# Side-chain requirements of a nanobody interface with an isomerase

The target is an isomerase, or possibly one domain of it, with the sequence: MPLITVDYTDRLAGTFDRRGFGLALNRLAVKLLDAKPAGCKTRFRRTEEAVVGADTETFALVAVKVEIFPGRSAEAKAALGEAVLAALPGYLGGEAGPVQATVQVEEFDHRAYRSAVLGG

The starting binder is a nanobody (VHH) with the sequence: ELQLVESGGGLVQAGGSLTVSCAASGFTVGVNNVGWSRQAPGKERELVAAIDIFDEIKYADTVKGRFTISRDNAKNTLYLQMNSLKPEDTAMYYCAKIDNIPLKEFAYWGQGTQVTVSG

A model of the two together, with the target as the first chain:
């Protein structure tokens, strides 16, 4: 079980291969966190504007949040972050322009987590 | 800071075998795209072998079946096992961190290790 959320600036929507990147993120979670493939869930949210410091025009943003159960070492979480940043450029398209990207790996209380498959 | 240090090159007879290695620091070999390129005198640098972050491997057609790329994540080290060597394999061999796909664009590379195949 990781839950992965990718926020990305609207101007990337035409060139960002989100399906490909989501598949890559889930594969990285399996490889680096020993996650079960069916437990890896990635979703994408489009954001309208990006502001970086005082700059309103130069950058798009991609922010990746990976939520996991406790128990991973600091080194394993850092390796996942490094891998995600290394993978991202291959999915942005050739003329994405400058992008600032962040990856954060967070732990949450597994005892408060419930999941189910609903419907058919 | 990034460093790549190749070693293991040398003189070898045609048909022989040699393993070159690359010790990396400043980044994690196991979670990056990494590979080997080579450059013979008077020729352009060419990709020899690459392994991506998903352990998917690509080889140049000229080395398929003879060369094997691998990595040891515990030692943060990349290897190239070269078998059935030919005089045409004579070149300076470089380890590289690859920032882009396709695997032609190298961001960082070491000083290289010379492989010379005689006979």

Residues are numbered sequentially along each chain, not by an antibody scheme. All structures and effects on binding are computational predictions rather than measurements.

The site is largely helical and spans target residues Ala24 to Leu32 and Ala79 to Gly94. Its leucines and alanines offer a nonpolar surface, accompanied by the charged Arg27, Lys31 and Glu82. The starting binder engages it mainly through the CDR1 and CDR2 loops, while framework Arg71 lies near the like charge of target Lys31. This design is the initial running best.

## 1. Val31→Thr

Binder Val31, in CDR1, rests against target Leu32, Glu82 and Ala83. Against the target, the Thr31 form is predicted to perform worse than the running best. No reliable bound arrangement emerges. Threonine nearly matches valine in shape, so the likely cost is a hydroxyl placed in mostly nonpolar surroundings.

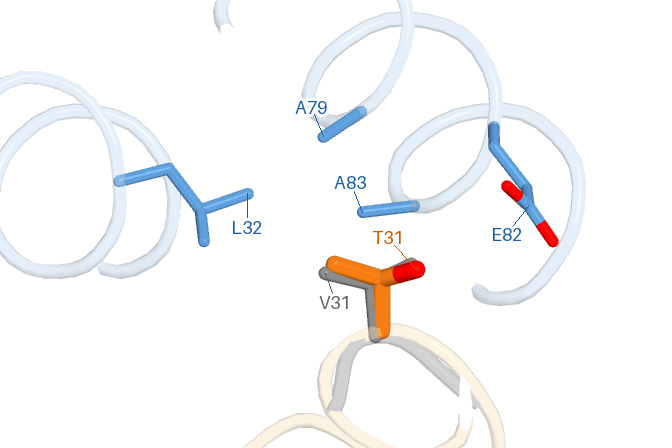
Val31→Thr laid onto the earlier pose, with the old side chain gray, the new one orange, and target Leu32, Ala79, Glu82 and Ala83 blue. The close-ups each come from a single predicted structure, whose polar contacts are dashed; a bond that most other predictions lack is treated as absent in the text.

## 2. Phe54→Leu

In CDR2, binder Phe54 lies across target Ala24, Arg27 and Leu28. In essence, Phe54→Leu pushes predicted binding downward. The candidate cannot be placed with confidence, but leucine, though hydrophobic, may cover this helical face less fully than a flat ring.

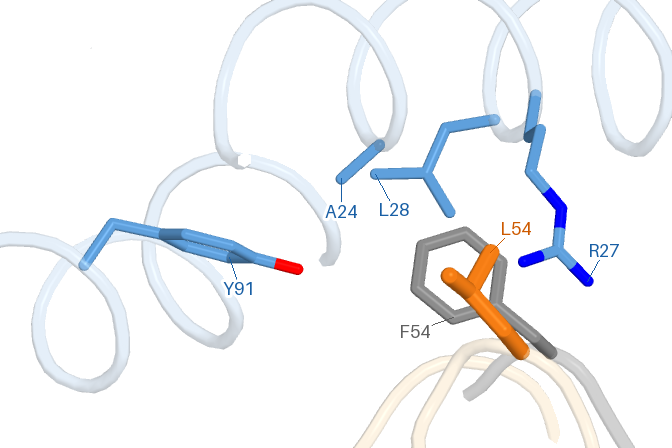
Phe54→Leu beside target Ala24, Arg27, Leu28 and Tyr91.

## 3. Phe54→Ile

Isoleucine replaces the same ring over target Ala24, Arg27 and Leu28. Between Phe54→Ile and the running best, the advantage in modelled binding goes to the running best. The new contacts are unresolved, though the result suggests that hydrophobicity alone is insufficient here.

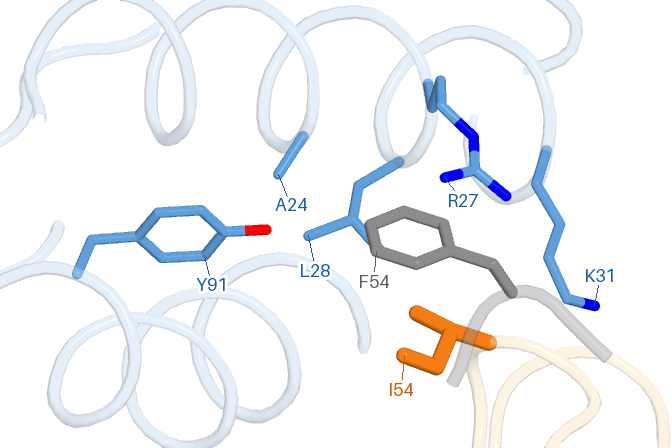
Phe54→Ile with target Ala24, Arg27, Leu28, Lys31 and Tyr91.

## 4. Phe54→Asp

This candidate puts a carboxylate where binder Phe54 meets target Arg27 and its nonpolar neighbours. The Asp54 form is expected to bind less well than the running best. No dependable pose supports a salt bridge, and any attraction to the arginine probably fails to repay the lost packing.

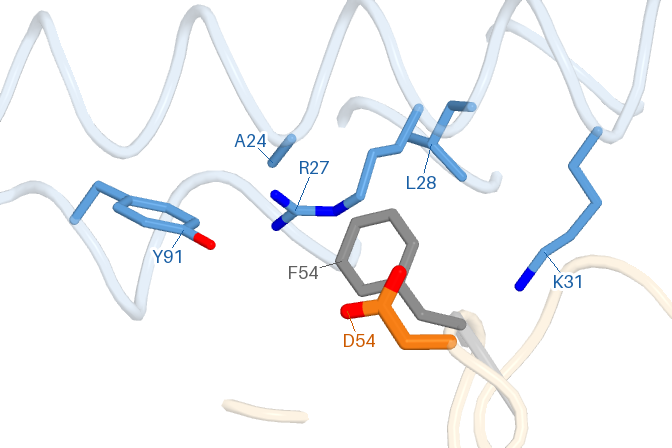
Phe54→Asp with target Ala24, Arg27, Leu28, Lys31 and Tyr91.

## 5. Gly30→Ser

Binder Gly30, in CDR1, only grazes target Lys31. Gly30→Ser leaves computed binding essentially where it is, and glycine is retained. Serine makes the same marginal contact, which suggests that a small side chain here neither helps nor obstructs.

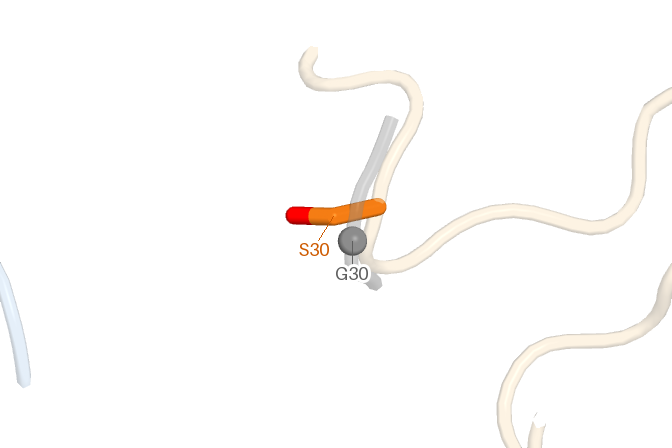
Gly30→Ser, with no target residue near enough to be drawn.

## 6. Asn32→Lys

Binder Asn32, also in CDR1, forms a hydrogen bond with target Glu82. Set against Asn32→Lys, the running best has the predicted advantage in binding. The candidate's placement is uncertain. Although lysine complements the glutamate in charge, it may be too long for a position that suits a short amide.

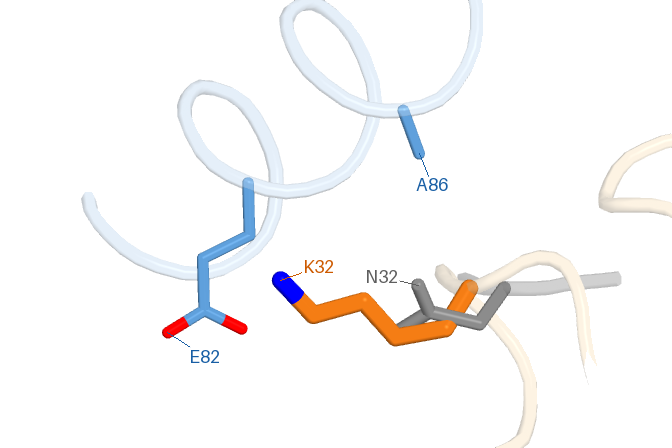
Asn32→Lys near target Glu82 and Ala86.

## 7. Asp55→Tyr

In CDR2, binder Asp55 makes a salt bridge with target Lys31. Against the target, the Tyr55 form is computed to perform worse than the running best. It has no well-defined pose, plausibly because a bulky neutral ring cannot replace the charge pairing.

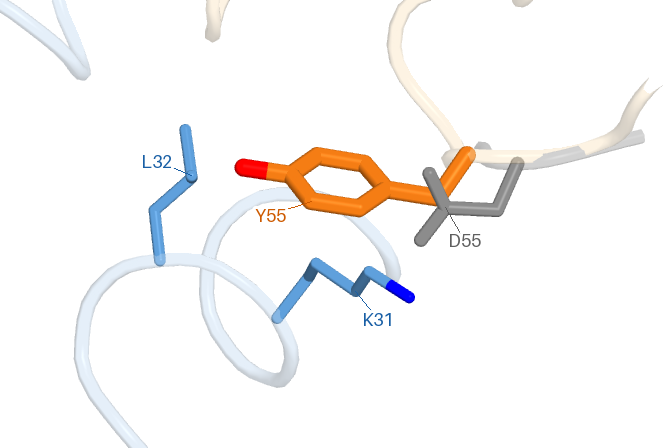
Asp55→Tyr near target Lys31 and Leu32.

## 8. Ile53→Tyr and Phe54→Pro

Binder Ile53, in CDR2, touches target Leu28 and Ala87, while the adjacent Phe54 covers target Ala24, Arg27 and Leu28. Together, the substitutions push predicted binding downward. No convincing complex results. Added bulk at 53, loss of the ring at 54 and proline's backbone constraint could each contribute.

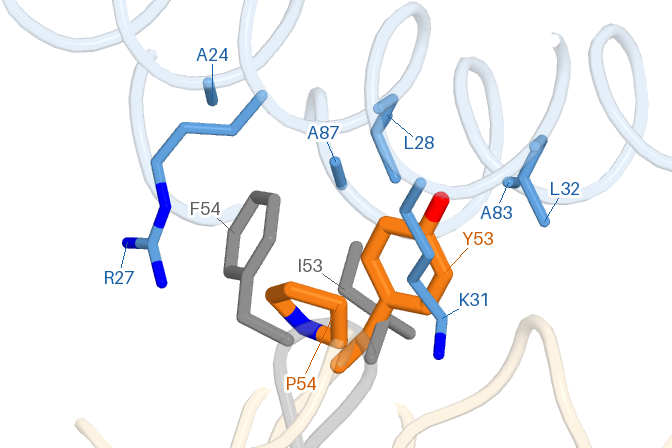
Ile53→Tyr and Phe54→Pro laid onto the earlier pose, among target Ala24, Arg27, Leu28, Lys31, Leu32, Ala83 and Ala87.

## 9. Val31→Lys

Lysine replaces the binder valine that sits against target Leu32, Glu82 and Ala83. In modelled binding, the comparison favors the running best. The new contacts cannot be assigned, but, as with threonine, a polar group seems poorly suited to this patch despite the nearby glutamate.

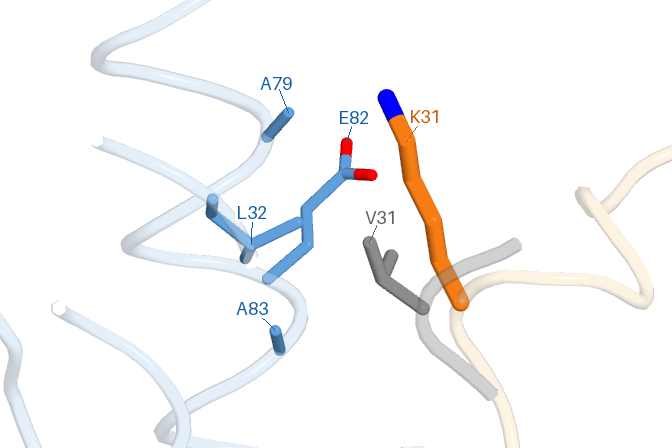
Val31→Lys with target Leu32, Ala79, Glu82 and Ala83.

## 10. Asn32→Ser and Ile53→Gly

Binder Asn32 hydrogen-bonds to target Glu82, and binder Ile53 contacts target Leu28 and Ala87. The doubly shortened form is predicted to perform worse than the running best. Its bound geometry is unresolved. Serine may fall short of the glutamate and glycine offers no side chain for packing, but these effects cannot be separated.

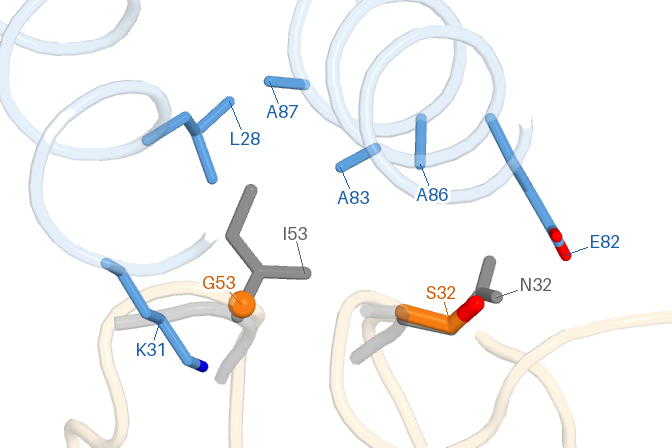
Asn32→Ser and Ile53→Gly with target Leu28, Lys31, Glu82, Ala83, Ala86 and Ala87.

## 11. Phe54→Trp and Asp55→Glu

This candidate enlarges both the binder ring over target Ala24, Arg27 and Leu28 and the acid paired with target Lys31. The pair moves computed binding downward. No trustworthy pose is obtained. Since aromaticity and charge are preserved, size or shape probably matters at one or both positions.

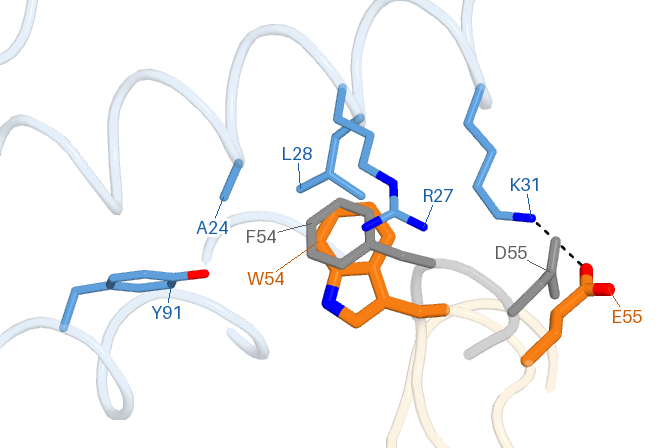
Phe54→Trp and Asp55→Glu with target Ala24, Arg27, Leu28, Lys31 and Tyr91.

## 12. Ile53→Val

Valine trims one carbon from binder Ile53, which leans on target Leu28 and Ala87. Between Ile53→Val and the running best, the predicted binding advantage goes to the candidate, which is carried forward.

Val53 packs against target Ala83 and Ala87 and makes a backbone hydrogen bond with target Lys31. The smaller side chain, still branched and nonpolar, may let the loop settle into a position that permits this bond.

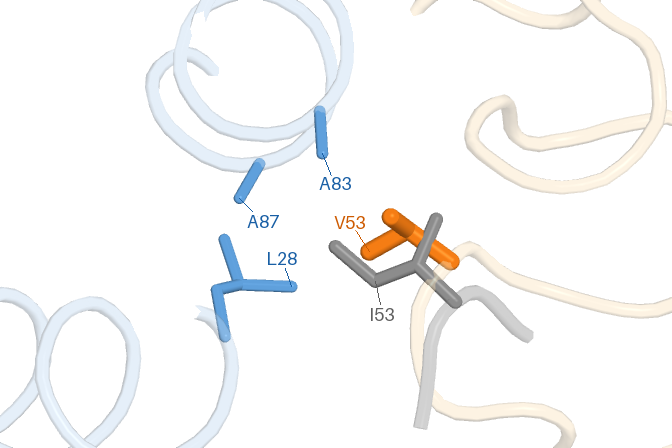
Ile53→Val with target Leu28, Ala83 and Ala87.

## 13. Lys104→Gln and Glu105→Arg

Neither Lys104 nor Glu105, in the binder's CDR3, has a persistent contact with the target. The Gln104 and Arg105 form is predicted to perform better than the running best, and both substitutions join Val53.

Gln104 still has no stable partner, and Arg105 merely brushes target Gly94. Elsewhere, binder Asn32 gains packing against target Ala86, while binder Val53 loses its contact with target Ala83. These small shifts do not clearly explain the gain, and neither substitution can be credited alone.

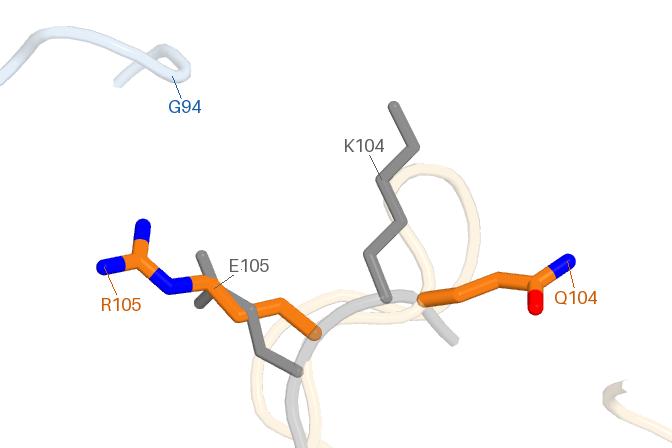
Lys104→Gln and Glu105→Arg with target Gly94.

## 14. Asp99→Glu

Binder Asp99, in CDR3, makes only glancing contact with target Ala86, Pro89 and Gly90. Asp99→Glu pushes modelled binding upward, and the candidate becomes the running best.

Glu99 lies against target Pro89, and binder Val53 regains its contact with target Ala83. Because the charge is unchanged, the benefit probably comes from the reach of the extra methylene group.

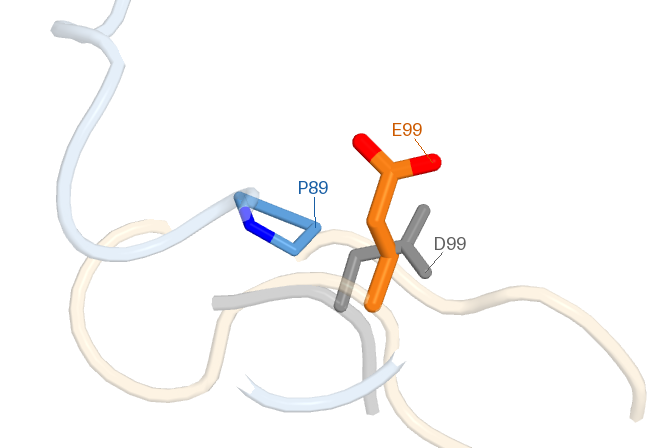
Asp99→Glu beside target Pro89.

## 15. Asn32→Arg

Arginine replaces the binder amide that hydrogen-bonds to target Glu82. In predicted binding, the running best holds a large advantage over Asn32→Arg. The candidate finds no credible pose. Taken with the lysine result, this suggests that the position cannot accommodate a long cationic side chain, even beside an acid.

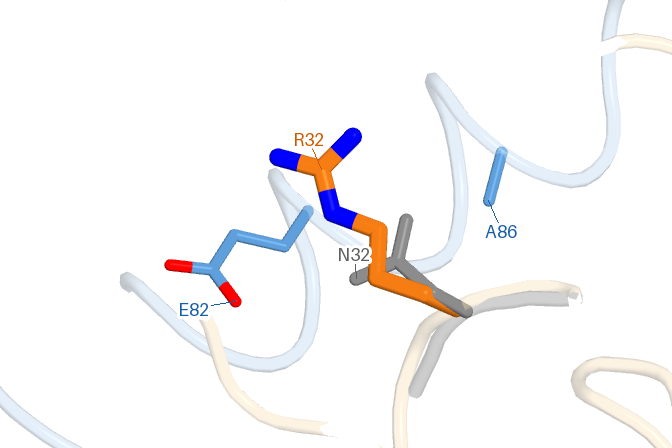
Asn32→Arg near target Glu82 and Ala86.

## 16. Val31→Tyr

An aromatic ring replaces binder Val31 against target Leu32, Glu82 and Ala83. The Tyr31 form is expected to perform on a par with the running best, so valine stays.

Tyrosine keeps these contacts and extends to target Ala79, but binder Val53 loses its packing against target Ala83 and Ala87. A gain in one loop may therefore be offset by a loss in the other.

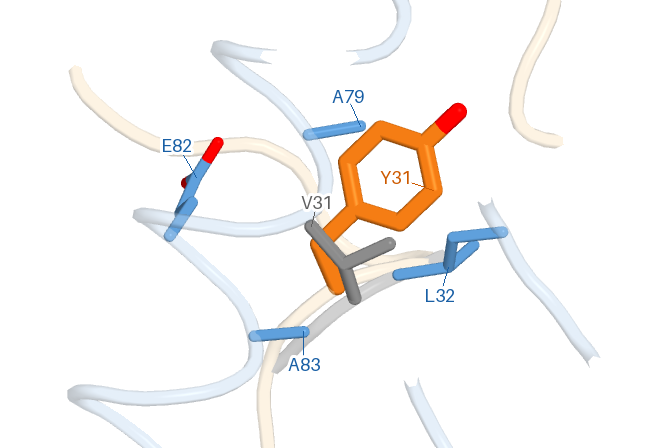
Val31→Tyr with target Leu32, Ala79, Glu82 and Ala83.

## The resulting design and the target's preferences

The best design overall is candidate 14, which carries Ile53→Val, Asp99→Glu, Lys104→Gln and Glu105→Arg: ELQLVESGGGLVQAGGSLTVSCAASGFTVGVNNVGWSRQAPGKERELVAAIDVFDEIKYADTVKGRFTISRDNAKNTLYLQMNSLKPEDTAMYYCAKIENIPLQRFAYWGQGTQVTVSG

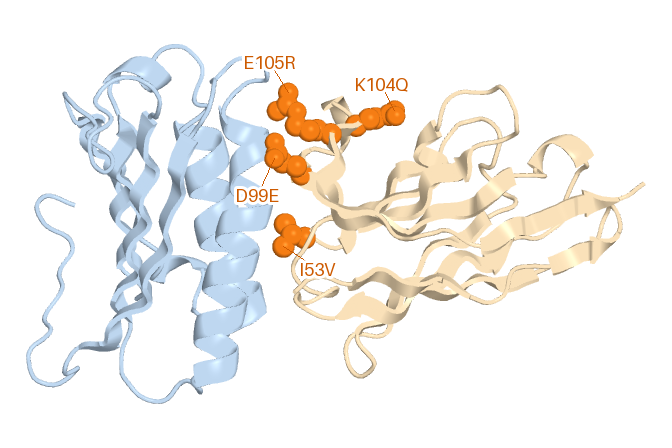
The whole final complex, with the target pale blue, the binder pale orange and the side chains that differ from the start as orange spheres.

Its predicted binding is far better than that of the starting design, although the modelled interface is only moderately certain.

The predictions favor an interface carried by CDR1 and CDR2. In CDR1, binder Thr28 and Asn32 hydrogen-bond to target Glu82, and binder Asn33 to the backbone of target Ala86. Binder position 31 suits a side chain with nonpolar packing surface, valine and tyrosine faring about equally. In CDR2, the preferred residues are a compact valine at 53, phenylalanine at 54 and aspartate at 55, the last paired with target Lys31. Binder Glu56 pairs with target Arg27, although, like Thr28 and Asn33, it is not varied. In CDR3, the predictions favor a glutamate at 99 that reaches target Pro89, along with the combination of Gln104 and Arg105.

They disfavor threonine or lysine at binder position 31, long cations at 32, aliphatic or acidic replacements at 54, tyrosine at 55, and enlarging 54 and 55 together. At this site, a complementary charge appears useful only when the side chain carrying it also fits.